Single edits to an antibody Fv modelled against the exodeoxyribonuclease 7 small subunit

The binder covered a helical surface on the small subunit of bacterial exodeoxyribonuclease 7, where a stretch of hydrophobic side chains was bordered by acidic and other polar residues. All structures were computed, and every effect on binding is a prediction drawn from them, not a measurement.

Target sequence: MATKKPENMSFEATIEELDNLVDQLENGDLALDDALKKFERGIALARASQAKLTEAEQRVSILLSDSDDAPLSDFSTLAE

Starting design: VH: QVQLQESGPGLVKPSQTLSLTCSFSGFKLADKLRAFGWIRQPSGKGLEWLAYIWWPAGPRYNPSLKSRLTISKDTSKNQVSLKITSVTAADTAVYFCARQLFVRMDYWGQGTLVTVSS VL: DIQMTQSTSSLSASVGDRVTITCRASQRIGNLLAWYQQKPGKAVKLLIYYASKLASGVPSRFSGSGSGTDYTLTISSLQQEDFATYFCQQHIWQTITFGQGTKLEIK

The predicted pose of the binder on its target:
């Protein structure tokens, strides 16, 4: 099963995988090639997480400046 | 085991720039996937987040203070620095640095007191 | 900007008591909430992250719960070393805010 691209993952899944990778790199006895692959994956997850939060914050800011109504439902989808 | 040590001037005159450094020992490869931030606490008051810098990405700032703050990293020294321009007595506080992964600030320094006084 | 409110600034309790400290966010924060313990002269200590996950080395008498905007920290049987100030903290967006703190004192 191919690993999902970070941009196609939920924010919660991105955080969970990044937490696991950080733990493995800190505490694991990894071969060099495996450690480098996990580190590269970790970089991608960290950057994607920041991008997801930036995009969501911009959407919420726009919706709140226009209206206090129903558009906030996108907010709950991001937080899942 | 990472350890964080704050370093600062102790005393700064009003209108000057406050410079703080957080030095790491035991810095590992995994820490290059984490963020490092600054939090302050005026005497008898609560915690106020100032900034963080995510090592693989960039800085984020408290919006109310953003125009006065600069956070930077030094990869060769494993340090993070914070500058606060145009300080006033309201900037008197204990300044902490912390290691974090998203909401999780799992290691904090002991803090360094900075007093702004003429 | 997301405000975190700890409605109780000070709380008195005895050793052995069950203590609950509350925290309310001004908007939903998706369980991206942490609890911290601060004692004078000591480094701040992470207790709970992601609303309910216990940090490494933290005694099991500490637990976190809540969702949406309302969160709680519970100490099931208060010990002498638990008298401290407790802060909640959110980080759902690009920025971080802390609650004002709840000081837990000996009754």
């Amino acid at each position: 099963m191919a690993t999902k691209k970070p941009e196609n993952m939920s924010f919660e899944a991105t955080i969970e995988e990044l937490d696991n990778l950080v733990d493995q790199l800190e505490n694991g006895d990894l071969a060099l090639d495996d450690a480098l692959k996990k580190f590269e994956r970790g970089i991608a997850l960290a950057r994607a997480s920041q991008a997801k939060l930036t995009e969501a914050e911009q959407r919420v800011s726009i919706l709140l400046s226009d209206s206090d109504d129903a558009p906030l439902s996108d907010f709950s989808t991001l937080a899942e | 085991q990472v350890q964080l040590q704050e370093s600062g001037p102790g005393l700064v005159k009003p209108s000057q720039t406050l410079s703080l450094t957080c030095s790491f020992s035991g810095f590992k490869l995994a820490d290059k996937l984490r963020a490092f931030g600054w939090i302050r606490q005026p005497s008898g008051k609560g915690l106020e987040w100032l900034a963080y810098i995510w090592w693989p990405a960039g800085p984020r700032y408290n919006p109310s203070l953003k125009s006065r703050l600069t956070i930077s990293k030094d990869t060769s020294k494993n340090q993070v620095s914070l500058k606060i321009t145009s300080v006033t007595a309201a900037d008197t506080a204990v300044y902490f640095c912390a290691r974090q992964l998203f909401v999780r600030m799992d290691y904090w320094g002991q803090g360094t007191l900075v007093t702004v006084s003429s | 900007d997301i405000q975190m409110t700890q409605s109780t600034s000070s709380l008195s309790a005895s050793v052995g008591d069950r203590v609950t400290i509350t925290c309310r966010a001004s908007q939903r924060i998706g369980n991206l909430l942490a609890w911290y313990q601060q004692k004078p002269g000591k480094a701040v200590k992470l207790l709970i992250y992601y609303a309910s996950k216990l940090a490494s080395g933290v005694p099991s008498r500490f637990s976190g719960s809540g969702s949406g905007t309302d969160y709680t920290l519970t100490i099931s049987s208060l010990q002498q070393e638990d008298f401290a100030t407790y802060f909640c903290q959110q980080h759902i967006w690009q920025t971080i805010t802390f609650g004002q703190g709840t000081k837990l004192e000996i009754k």

Binder residues are labelled VH or VL and numbered sequentially along each chain, not by an antibody scheme. Each mutant carried one edit and was compared with the working design, the best variant up to that point.

The L to I edit at VH position 33 seemed to hurt predicted binding badly. In CDR-H1, the leucine had nestled among target V22, F39, G42 and I43, whereas the mutant could not be placed reliably. Both residues are hydrophobic and equal in size, so the trouble probably lay in isoleucine branching closer to the backbone.

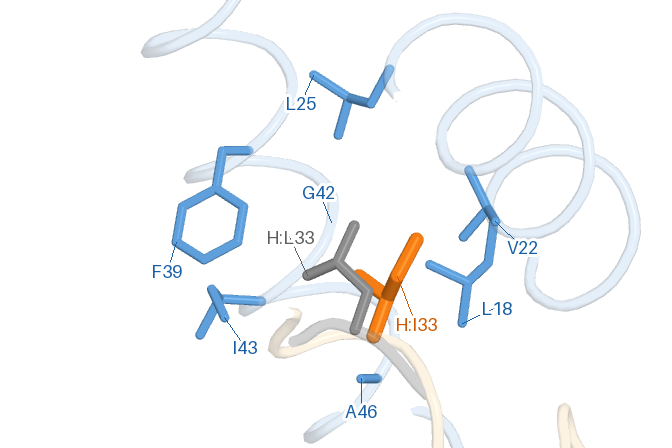
L to I at VH position 33, laid onto the earlier pose, with the old side chain gray, the new one orange and target residues, including V22, F39 and I43, blue. Throughout, dashed lines are the polar contacts of just the one model drawn; some don't hold up in repeat predictions, and the text doesn't count them.

The likely effect of L to Y at VH position 101 was weaker predicted binding. This CDR-H3 leucine had rested against target L18, D19 and V22, and no dependable pose emerged with tyrosine. The larger, hydroxyl-bearing ring may have fitted poorly against that helix.

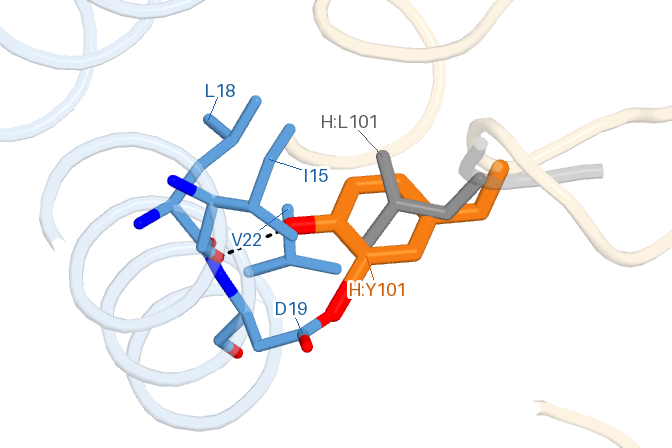
L to Y at VH position 101, with target I15, L18, D19 and V22.

In a word, the prediction for K to S at VH position 28 was better, and the edit entered the working design. The CDR-H1 lysine had only grazed target E26, and serine made no consistent contact. Elsewhere, VH R34 gained contact with target V22, and VH W55 took over target I43 and R47 from VH P56, while VH W54 lost target Q50. The benefit may have been indirect, with a small residue letting the loops settle differently.

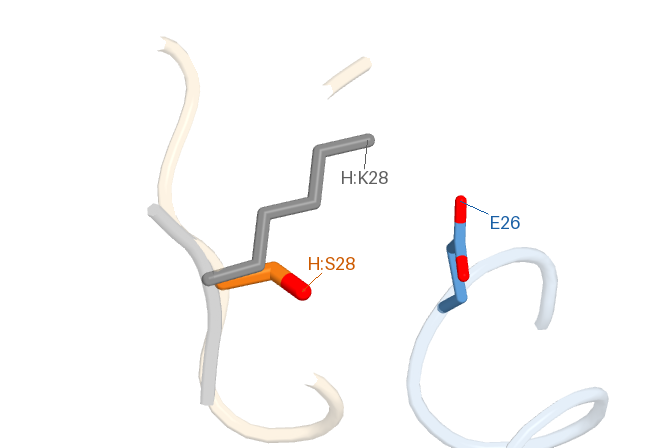
K to S at VH position 28, with target E26.

With W to G at VL position 93, predicted binding went down. The CDR-L3 tryptophan had lain against target A56, whereas glycine scarcely reached target L53. The binder shifted, with VH P56 replacing VH W55 at target I43 and R47, which suggested that the large ring helped hold its orientation.

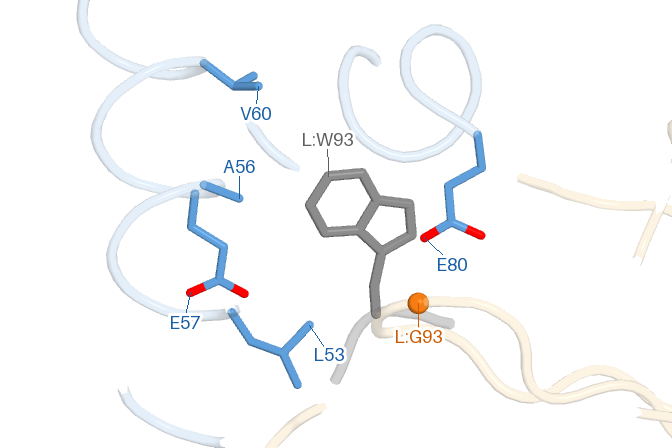
W to G at VL position 93, with target L53, A56, E57 and V60.

The A to W edit at VH position 57 appeared to do great harm to modelled binding. The CDR-H2 alanine had touched target Q50; tryptophan kept that contact, added a hydrogen bond to it and reached target A46. However, VH W54 lost target A46, and VH W55 lost target I43 and R47. Another bulky ring in this loop probably made its contacts at its neighbours' expense.

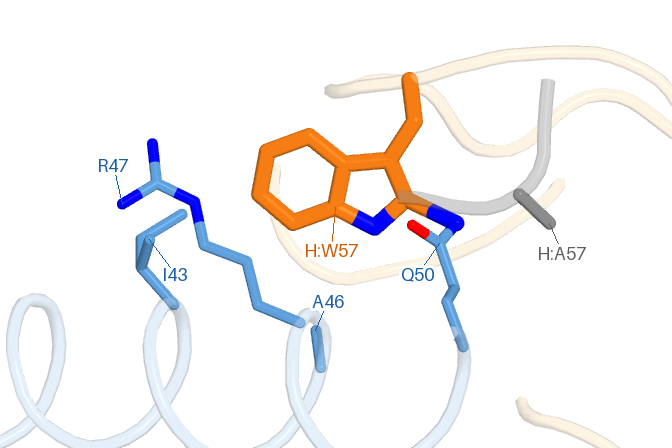
A to W at VH position 57, with the old binder laid onto the new pose beside target I43, A46, R47 and Q50.

The expected effect of Y to L at VL position 50 was much weaker binding. The CDR-L2 tyrosine had covered target I15 and D19, and the mutant's placement was uncertain. Tyrosine offers a flat ring to a hydrophobic neighbour and a hydroxyl to an acidic one, a combination that leucine presumably could not replace.

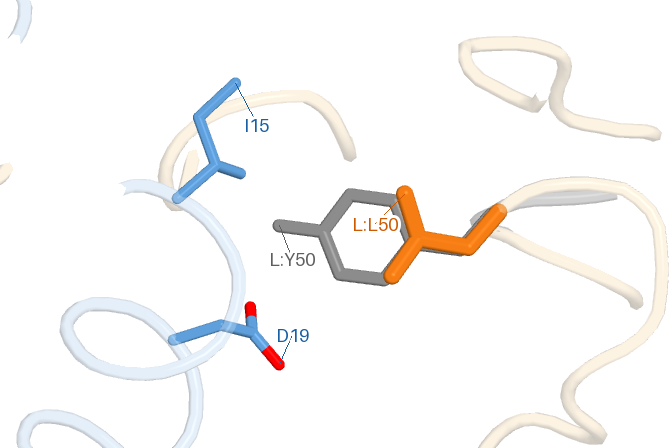
Y to L at VL position 50, laid onto the earlier pose beside target I15 and D19.

Put briefly, the prediction for R to N at VH position 99 was far worse. The CDR-H3 arginine had formed a salt bridge with target E26, and the mutant gave no trustworthy complex. Asparagine, shorter and uncharged, probably lacked both the reach and the attraction to engage that glutamate.

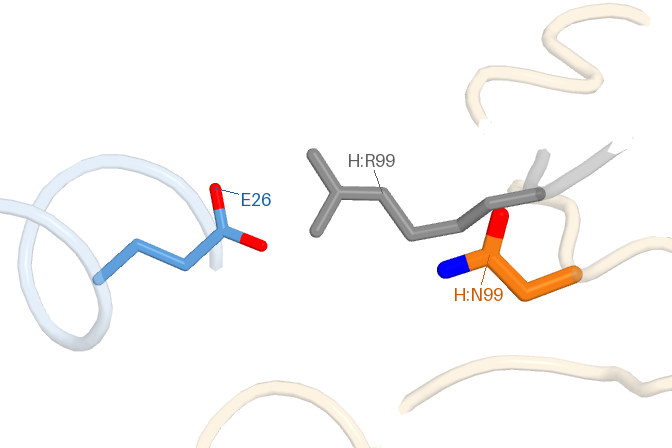
R to N at VH position 99, with target E26.

When A was changed to L at VH position 30, computed binding fell sharply. The CDR-H1 alanine had sat against target V22, L25 and E26; with leucine, the binder found no well-defined position. The space apparently suited a methyl group and left little room for more.

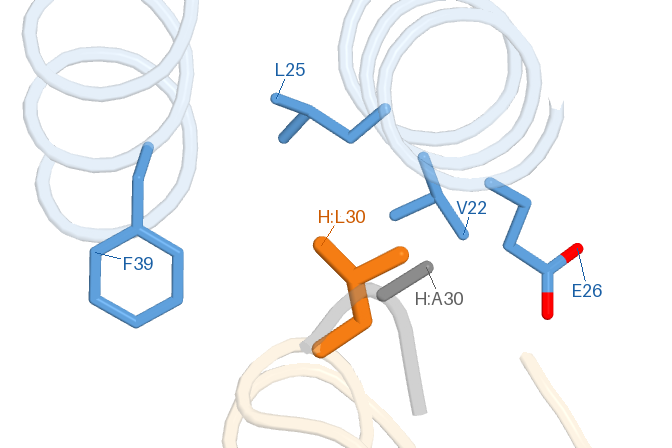
A to L at VH position 30, with target V22, L25, E26 and F39.

The P to R edit at VH position 56 seemed to damage predicted binding severely. In the working design this CDR-H2 proline had contacted target A46 and Q50, but the mutant could not be positioned with confidence. A long, positive side chain may have been hard to accommodate near target I43 and the similarly charged R47.

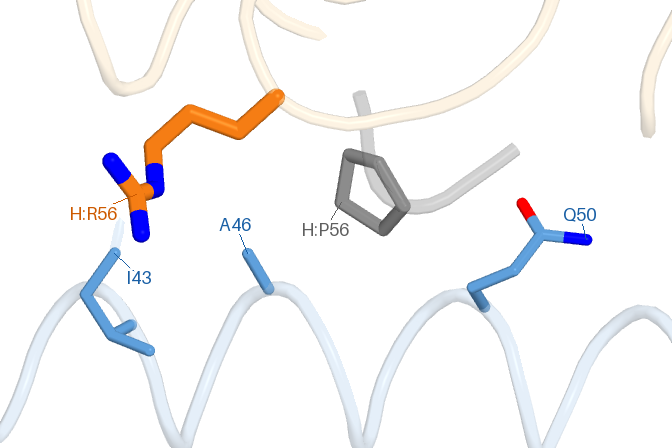
P to R at VH position 56, laid onto the earlier pose beside target I43, A46 and Q50.

The likely result of R to N at VH position 104 was far weaker modelled binding. This CDR-H3 arginine had made salt bridges to target D19 and D23, and no reliable pose remained without it. As at VH position 99, a short neutral amide was probably a poor partner for the acidic surface.

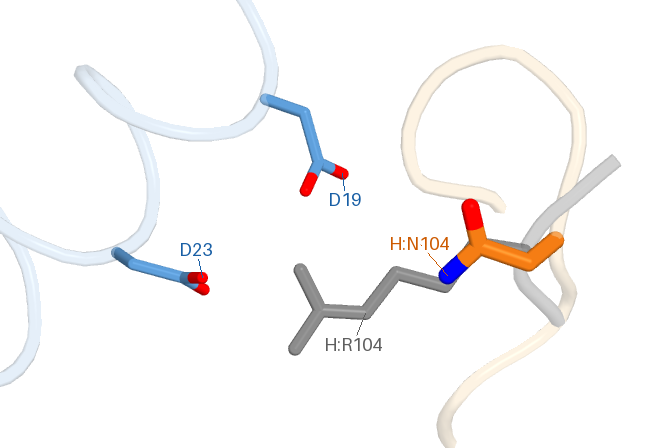
R to N at VH position 104, laid onto the earlier pose beside target D19 and D23.

Summed up in a word, P to V at VH position 56 was predicted to be better, and it joined VH S28 in the working design. Where proline had met target A46 and Q50, valine leaned on target I43 and made a backbone hydrogen bond to target R47. VH W55 gave up those two residues and VH A57 lost target Q50, while VH F102 gained target L18 and S49. A compact hydrophobic side chain plausibly suited target I43, and removing the proline ring may have relaxed the loop.

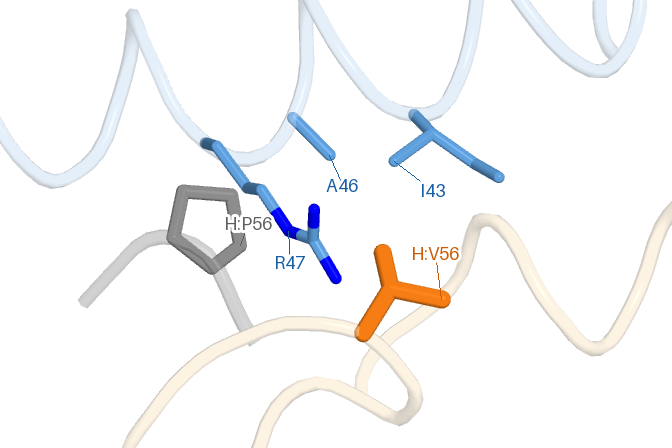
P to V at VH position 56, with the old binder laid onto the new pose beside target I43, A46 and R47.

With Q to G at VL position 94, predicted binding went up, and the edit was carried forward. The CDR-L3 glutamine had contacted target E57, whereas glycine only brushed target L53. Next door, VL W93 moved from target A56 to F11. Glycine's flexibility may have let the tryptophan reach an aromatic partner.

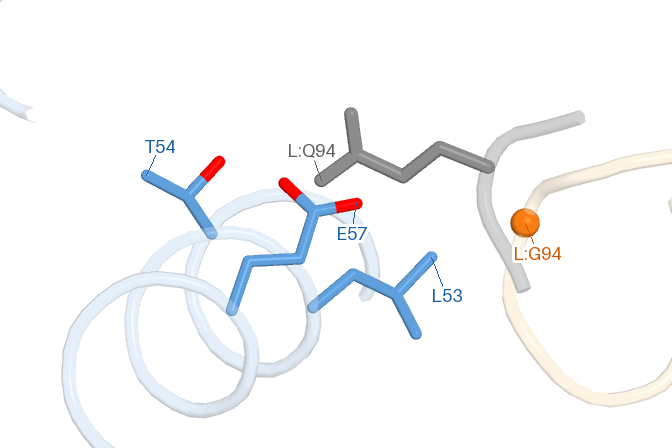
Q to G at VL position 94, with target L53, T54 and E57.

The L to F edit at VH position 33 appeared to hurt computed binding greatly. Phenylalanine kept the leucine's contacts with target L18, V22, F39, G42 and I43 and added L25. Yet VH W54 lost target L18 and A46, and VH V56 lost target I43, suggesting that the ring wedged CDR-H2 away. Together with the isoleucine result, this pointed to a pocket selective for shape.

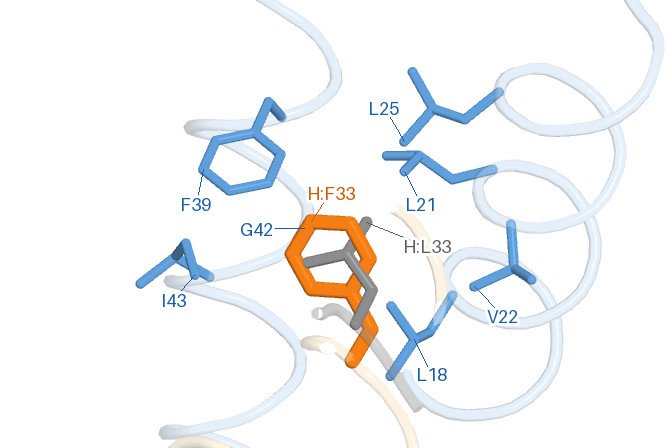
L to F at VH position 33, with target L18, V22, L25, F39 and I43.

The expected effect of V to L at VH position 56 was weaker binding. Leucine retained both the contact with target I43 and the backbone hydrogen bond to target R47, and VL W93 regained target A56. The contacts did not explain the decline.

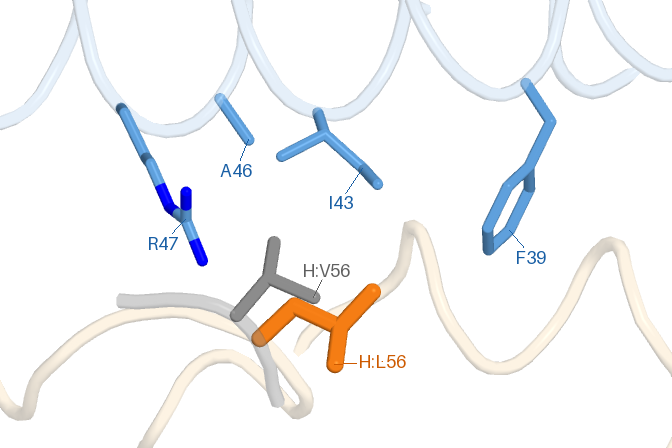
V to L at VH position 56, with target F39, I43, A46 and R47.

In short, the prediction for R to G at VH position 60 was worse. The CDR-H2 arginine had lain along target L53 and formed a salt bridge with target E57, while glycine held no lasting contact. VH P59 gained a backbone hydrogen bond to target Q50, VH F102 reached target F11, and VL W93 returned from target F11 to A56. These adjustments apparently did not make up for the arginine.

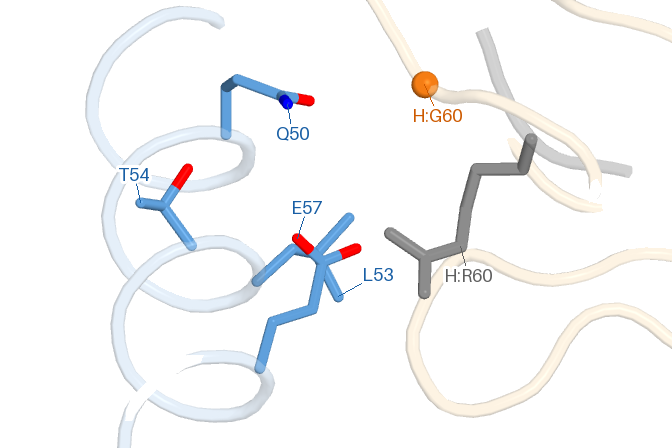
R to G at VH position 60, with target Q50, L53, T54 and E57.

The best design overall combined K to S at VH position 28, P to V at VH position 56 and Q to G at VL position 94. It ranked far above the start in predicted binding, and its interface was modelled with confidence. In that model, VH S28 formed a hydrogen bond to target E26.

Final design: VH: QVQLQESGPGLVKPSQTLSLTCSFSGFSLADKLRAFGWIRQPSGKGLEWLAYIWWVAGPRYNPSLKSRLTISKDTSKNQVSLKITSVTAADTAVYFCARQLFVRMDYWGQGTLVTVSS VL: DIQMTQSTSSLSASVGDRVTITCRASQRIGNLLAWYQQKPGKAVKLLIYYASKLASGVPSRFSGSGSGTDYTLTISSLQQEDFATYFCQQHIWGTITFGQGTKLEIK

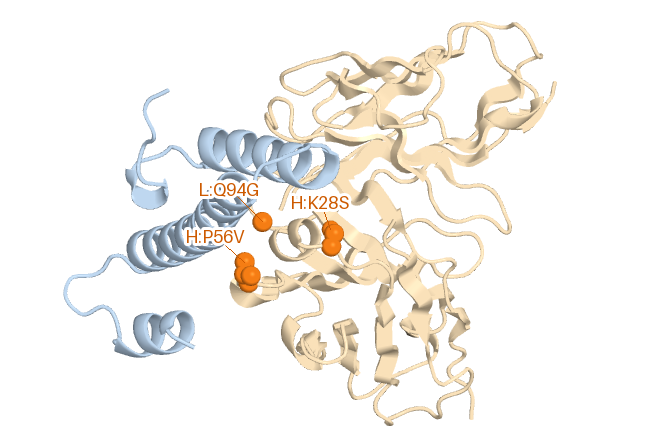
The whole final complex, with the target pale blue, the binder pale orange and the side chains that differ from the start as orange spheres.

For this target, the predictions favored closely fitted hydrophobic residues flanked by positive charge. The hydrophobic stretch called for leucine at VH 33, among target L18, V22, F39 and I43, and leucine at VH 101, with VH W54 and F102 packed alongside. The acidic border favored arginine at VH 104 for target D19 and D23, at VH 60 for target E57, and at VH 99, which paired with target E26 in earlier models. Aromatic residues were preferred at VL 50 and VL 93, valine at VH 56, and small residues at VH 28, VH 30, VH 57 and VL 94. The predictions argued against removing those arginines or aromatic rings, reshaping the leucines, or adding bulk at VH 30, 56 or 57, even where a larger side chain gained contacts of its own.